# Substitutions in a minibinder against a metalloendopeptidase

The target was a metalloendopeptidase from Clupeocephala.

Target sequence (possibly a single domain): MESRASLSVLALLLGFSQALHLDQPQHVDITTQILTTNNGSSELLLEGDILLPRNRNALVCATKNCFWNKSSNGLVEVPFTLSRVFSSSDRTVIDNAMATFRSKTCISFVPRTNQTDYLSIESKDGCYSNLGRTGGAQVVSLKRLGCVYYGIVEHELNHALGFYHEHTRSDRDQYVTINWENINPEMQANFNLQKTNNLNTLYDYSSVMHYGKTAFSVNGQDTITPIPDPSVKIGQRDELSAIDILRINTLYKC

Starting minibinder sequence: PKWVTFELNEEVLGMSFEELREFLAEKFAEEGAELPDDIFELAYKLQEMMKKKGHKAQPIFITVQ

Modelled complex:
């Protein structure tokens, strides 16, 4: 007597595969998608995607140059390497994001030759970057599944230029309400103010550096509410805003 | 409301220096405020940068006193 258990297992597997193809989690906040991706990382990540040094002595940029230097040709050259794991299509996305900085600012990402300080662009377990120039090789992680998108690449490169997220600006409380009750208590430090030089620029809800409404939410409710109009859109990762570009140009004296 | 809001869109990007000043002065006057010189200079700087580089429209939110 022949068994029929193998036909039942095959039907379950086929149904499971088709359900996965039909489901699209398209209404999840892009910031939440990045932060969920980063949840698998073992790195210490401030604000969800800023790689902290292992020791507790955070660099104080006021006492040391934490920014990239301008070369004699008037450009700020930022050397980089790309991991061999990136496909040609991945490299196209990364190159296009870098080209935008070259076309709209004086920042020029250049292939590393022998420079001591450079970005090591790798596919680790998340989308993250150090803040500013740390000296030596510094990681920009773009996990191939989830991070190799134009706006996310620009976001992480902007961290490497020295920019925090928008919601941690020293003046943020005039522009957003932080709904602390909706934030995972262990993650509330990611909403603490930073001592930022705001470069005489306005708060920018459309910044590629702004969190989405439900970042780090424990209950799906908003963690960040714009003031006075809560319907103002936040959390875009499509591209650098005009104010993002102005801040780069102001900081680096382009 | 204590906010001046506008968008640096194609219409606003097409304004002359004086047209931009008048536009912003009117937006501030609607909220009972005078246009600060530093706010105008920032908006003009953005306009010049955005015309040169073909940016998407930039929303602007300014607190008025």

Nothing here was measured in the lab: all structures and all effects on binding are a model's predictions.

1. The first candidate carried T63H, in the binder's second strand, and it outperformed the starting design in silico by a wide margin. The threonine had only grazed the target's Q174 and Y175. Histidine hydrogen-bonded to Q174 and rested against Y175, while elsewhere the binder's L42 picked up a contact with the target's T201. A ring that reaches farther than threonine, with both a flat face and polar nitrogens, plausibly suited a glutamine and tyrosine side by side. This candidate became the incumbent, the design to build on and compare against.

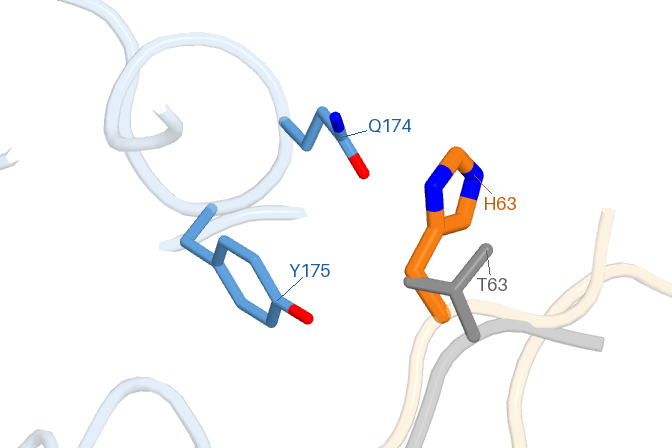
T63H beside the target's Q174 and Y175, with the old side chain in gray, the new one in orange and target residues in blue. In every panel, a dashed line is a polar contact in that particular model; some don't hold up in repeat predictions, and the text doesn't count them.

2. G54N, in a binder loop, came together with I60Y and F61W in the second strand, and the candidate ranked far worse. In the incumbent, I60 lay against the target's L202 and F61 against its Y205 and V232, while G54 just brushed its K104. The model could not place the new binder with confidence, so there were no new contacts to read. The larger aromatic rings may have crowded the strand, or the loop may have needed glycine's flexibility, but the three effects could not be separated.

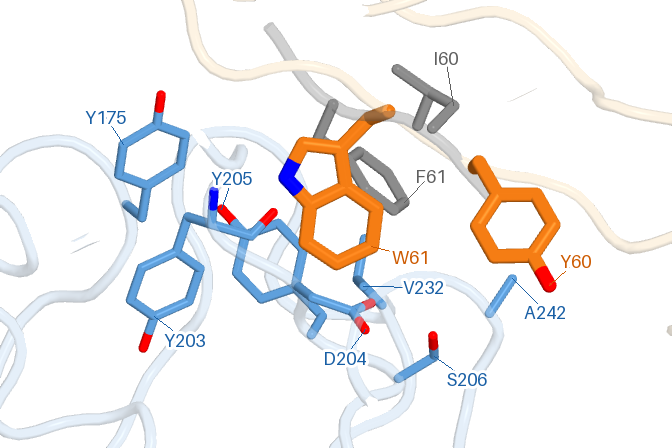
F61W and I60Y overlaid on the incumbent's pose, with target residues including Y203, Y205 and V232.

3. With P59A, in the second strand, the modelled interaction got much weaker. Proline had sat against the target's S206, whereas alanine kept no consistent contact, and the binder's K45 also lost touch with the target's L246. Because proline's ring restricts the backbone, it may have held this stretch of the binder in shape as well as supplying a contact of its own.

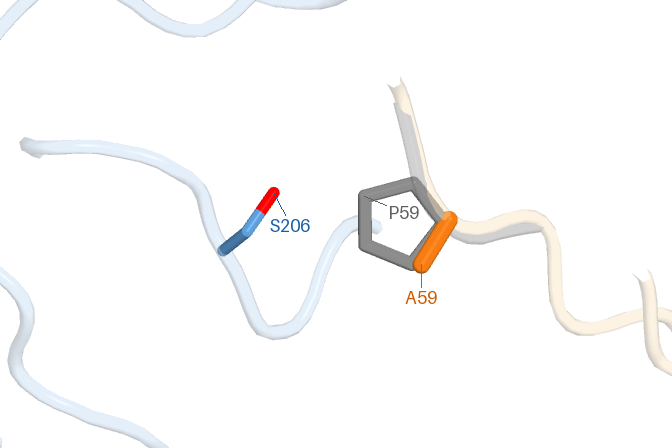
P59A next to the target's S206.

4. A candidate combining L42M and M49F in the third helix with Q58A in the second strand was predicted to bind far worse. L42 had touched the target's T201 and L202, and M49 its A242, I245 and L246. Q58 had hydrogen-bonded to the target's D204 and S206 and to the backbone of A242 and I243. No reliable pose emerged afterwards. Alanine's side chain cannot form hydrogen bonds, which made Q58A a natural suspect, although either helix substitution could also have disturbed the fit.

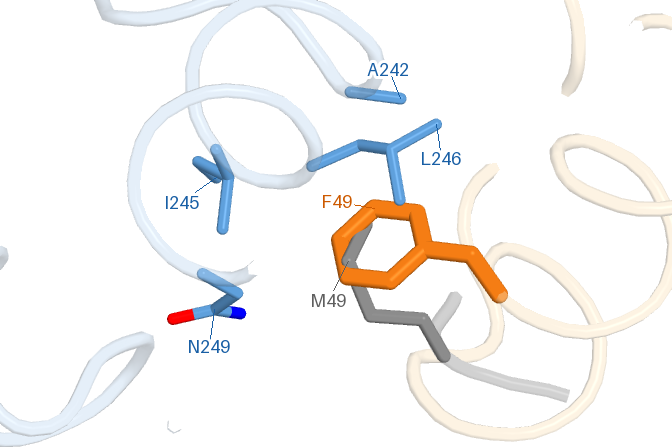
M49F among the target's A242, I245, L246 and N249.

5. F61E, in the second strand, heavily underperformed the incumbent in silico. The phenylalanine had nestled against the target's Y205 and V232, and with glutamate there the binder's position became uncertain. An aromatic ring is a good partner for tyrosine and valine, while a carboxylate is costly to pull out of water, so the substitution probably put a charge where the target favored a nonpolar surface.

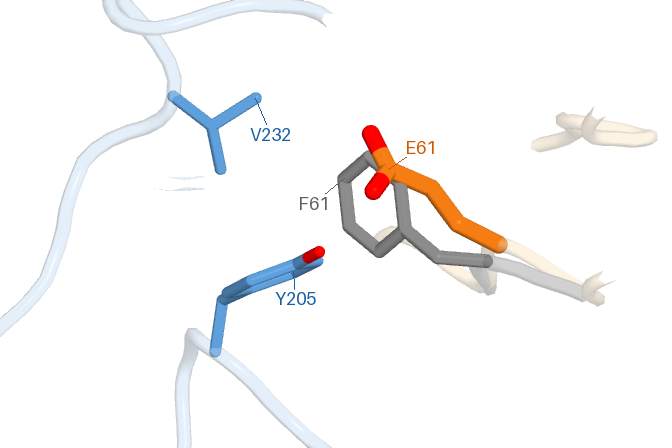
F61E overlaid on the incumbent's pose, beside the target's Y205 and V232.

6. W3Y in the first strand, L42A in the third helix and G54E in the following loop together ranked far worse. Tryptophan had covered the target's Y175, I227 and P228. Tyrosine kept only P228 of these, but touched Q174 and hydrogen-bonded to its backbone. A42 contacted the target's N200 and L202 instead of T201 and L202, and E54 found no lasting partner. Elsewhere, the binder's L46 came away from the target's A242 and L246, and the binder's K53 lost a backbone hydrogen bond to the target's K104 as their positive charges drew close. New contacts from the binder's D38 and F61, to the target's N200 and P228 respectively, evidently did not compensate. The pattern suggested a less well seated helix, though no single substitution could be blamed.

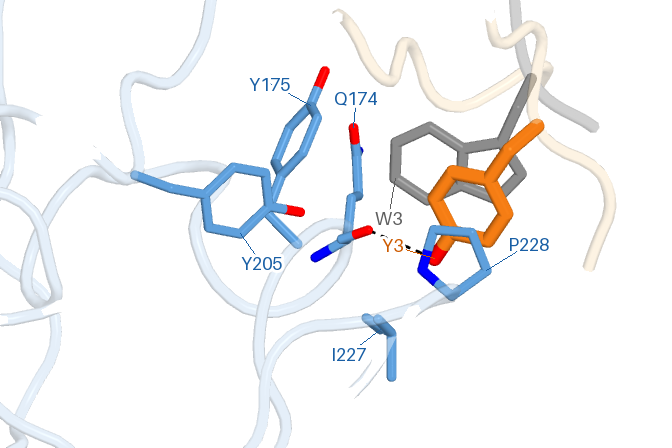
W3Y with the target's Q174, Y175, Y205, I227 and P228.

7. K53A, at the end of the third helix, was predicted to bind worse. Alanine still touched the target's K104, but the backbone hydrogen bond to that residue disappeared. Farther off, the binder's H63 lost its contact with the target's Y175, and the binder's W3 gained one with the neighboring Q174. Since alanine has the same backbone groups as lysine, the long side chain may have helped indirectly, by positioning the end of the helix. The incumbent still carried T63H alone.

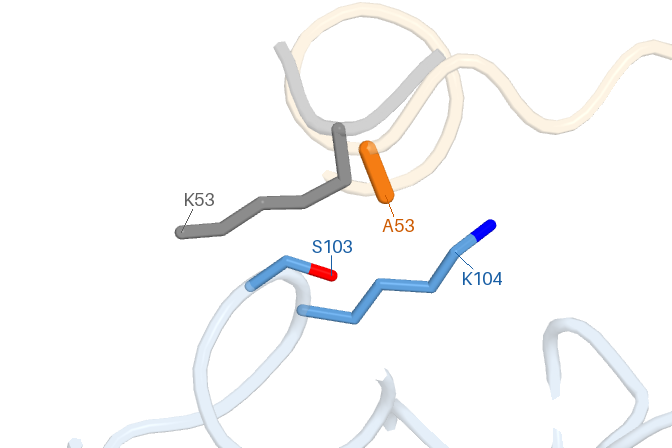
K53A near the target's S103 and K104.

8. With H55I, in the loop between the third helix and second strand, the modelled interaction got stronger. Histidine had hydrogen-bonded to the backbone of the target's L240 and touched S241 and A242. Isoleucine gave up that bond and settled against A242 and I245, and the binder's L42 gained a contact with the target's N200. A branched hydrocarbon seemed to suit this nonpolar patch, which the binder's M49 already touched, well enough to outweigh the lost hydrogen bond. H55I joined T63H in the new incumbent.

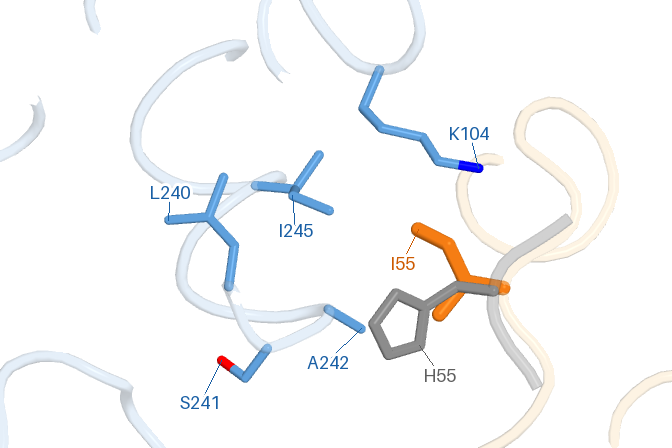
H55I with the target's K104, L240, S241, A242 and I245.

9. P1E, at the binder's N-terminus, ranked about level with the incumbent. Neither proline nor glutamate made a sustained contact with the target, which fitted a position outside the interface. The binder's H63 did lose its hydrogen bond and packing with the target's Q174, so those particular contacts may not have been essential to the histidine's benefit. The incumbent stayed in place.

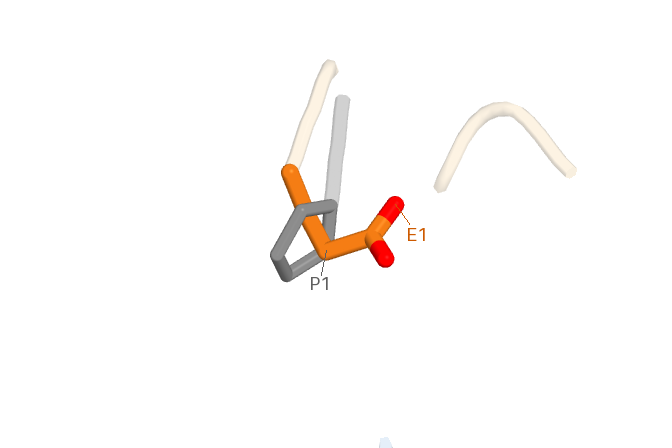
P1E, with no target residue near enough to be drawn.

10. The candidate with M49V and K53D in the third helix and P59F in the second strand underperformed badly in silico. M49 had reached the target's A242, I245 and L246, K53 had engaged its K104, and P59 had met its S206. The new complex was too uncertain to interpret. Valine may have been too short to span the nonpolar patch, and changes at positions 53 and 59 had each been costly before. Any attraction between aspartate and the target's K104 did not rescue the combination.

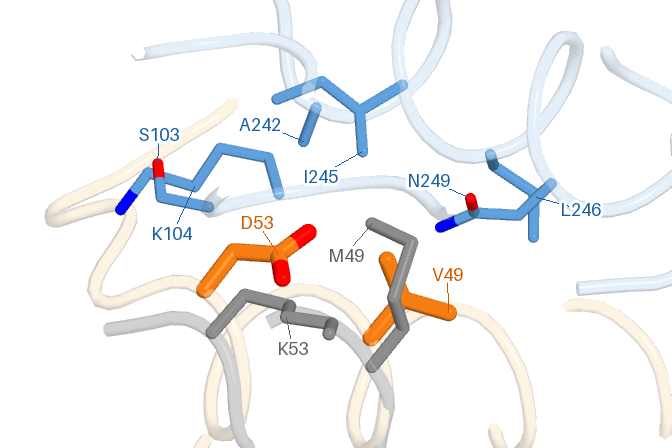
M49V and K53D overlaid on the incumbent's pose, with target residues including K104, A242, I245 and L246.

11. P1E at the N-terminus, W3Y in the first strand and F17E in the second helix were together predicted to bind better. Tyrosine gave up tryptophan's contacts with the target's Y175 and I227, kept P228 and added a hydrogen bond to the backbone of Q174. Positions 1 and 17 had no persistent target contact before or after. P1E alone had made little difference, which pointed toward W3Y, F17E or the combination. The new hydrogen bond was one possible cause, but an indirect effect of the glutamates could not be excluded. The result also suggested that W3Y had not been the main problem in candidate 6. All three substitutions passed into the incumbent.

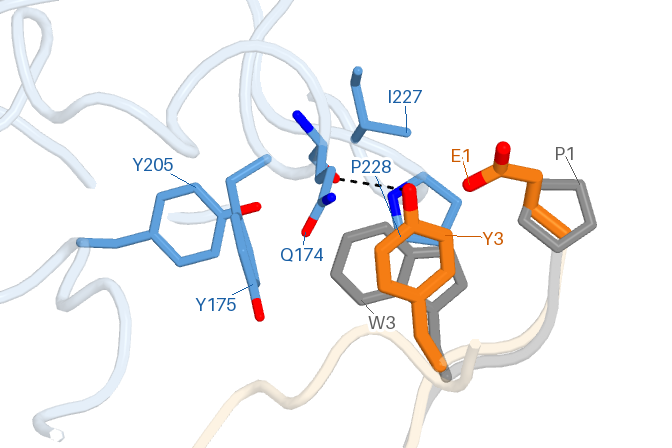
W3Y and P1E, with the target's Q174, Y175, Y205, I227 and P228.

12. P59S, in the second strand, ranked worse than this incumbent. Proline's contact with the target's S206 gave way to a glancing one between serine and the target's D204. Serine's hydroxyl could in principle have bonded to either of these polar residues, but no such bond appeared. As with alanine, the likely cost was the loss of proline's rigid ring and the surface it presented.

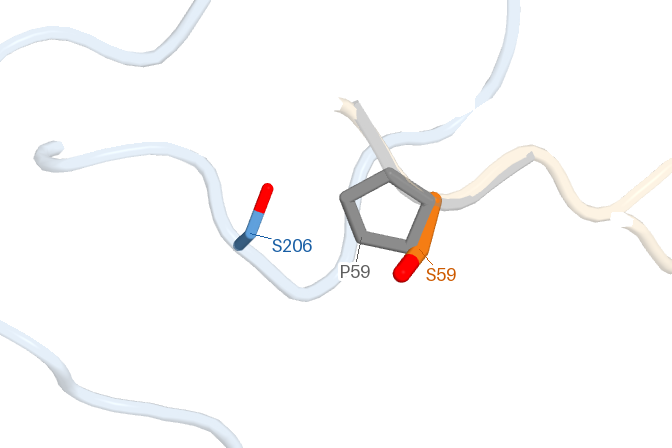
P59S beside the target's S206.

13. Q58W, also in the second strand, made the modelled interaction far weaker. Glutamine had tied the target's D204 and S206 to the backbone of A242 and I243 through hydrogen bonds, while also packing against the latter pair. With tryptophan, the model found no convincing arrangement of the two proteins. Glutamine's slim amide both donates and accepts hydrogen bonds, and a bulky indole probably could neither fit the space nor reproduce that network.

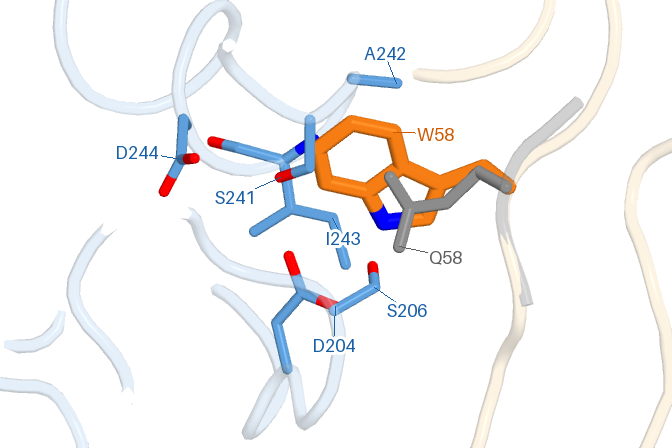
Q58W overlaid on the incumbent's pose, with target residues including D204, S206, A242 and I243.

14. The candidate carrying L42E, in the third helix, was predicted to bind much worse. Leucine had leaned on the target's T201 and L202, but glutamate left both and touched only N200. The target's L202 also met the binder's I60 and I62, so the substitution likely broke up a small hydrophobic cluster. The two earlier candidates that replaced L42 had also ranked far worse, although each carried other changes.

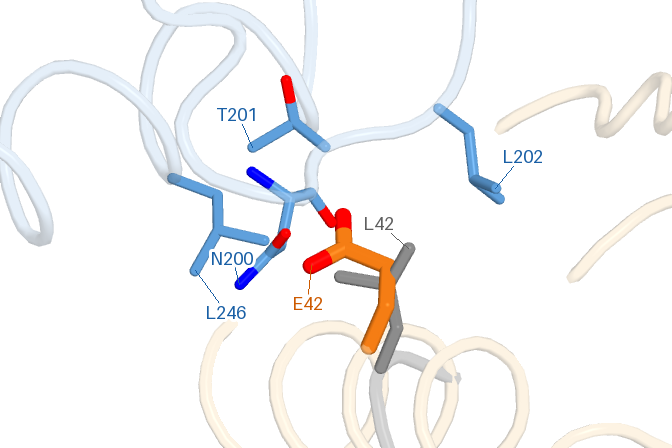
L42E with the target's N200, T201, L202 and L246.

15. M50S, in the third helix, underperformed the incumbent in silico. Methionine had pressed against the target's A242, which serine scarcely reached. The binder's K45 also lost the target's L246, and the target's S206 lost both its hydrogen bond with the binder's Q58 and its contact with P59 next door. The long nonpolar side chain therefore seemed to help seat both the helix and the nearby strand, and methionine was retained.

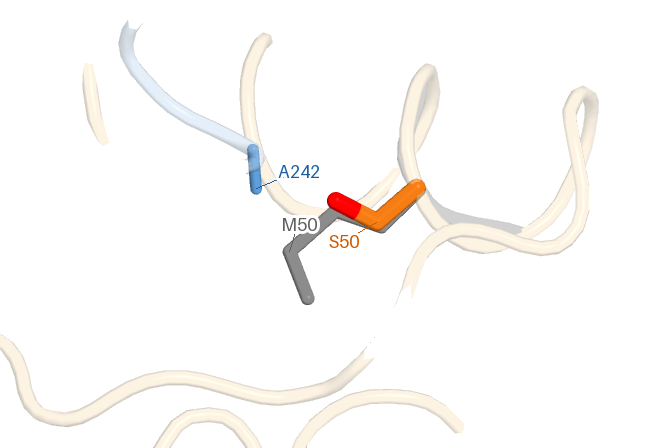
M50S next to the target's A242.

The best design overall was candidate 11, which carried P1E, W3Y, F17E, H55I and T63H. It ranked far better than the starting design, and its interface was predicted with confidence.

Final sequence: EKYVTFELNEEVLGMSEEELREFLAEKFAEEGAELPDDIFELAYKLQEMMKKKGIKAQPIFIHVQ

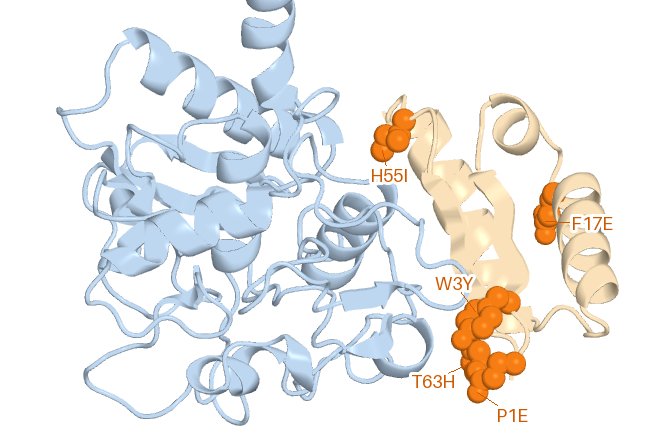
The whole final complex, with the target in pale blue, the binder in pale orange and the side chains that differ from the start as orange spheres.

Against this target, the predictions favored nonpolar side chains on three patches. The binder's L46, M49, M50 and I55 covered the target helix bearing A242, I243, I245 and L246, where isoleucine ranked above histidine at 55 and methionine above serine at 50. The binder's L42, I60 and I62 gathered around the target's L202, and the aromatic F61 met the target's Y205 and V232. Positions 46 and 62 were never varied, and 49 and 60 never alone, so their roles rested mainly on modelled contacts.

Polar side chains were favored where they had specific partners: glutamine at 58 for the target's D204, S206 and nearby helix backbone, and histidine at 63 for its Q174 and Y175. The predictions also preferred proline at binder position 59 and lysine at 53, and accepted either tyrosine or tryptophan at 3. They argued against a negative charge at 42 or 61, a bulky ring at 58, and trimming 50, 53 or 59 to a small side chain.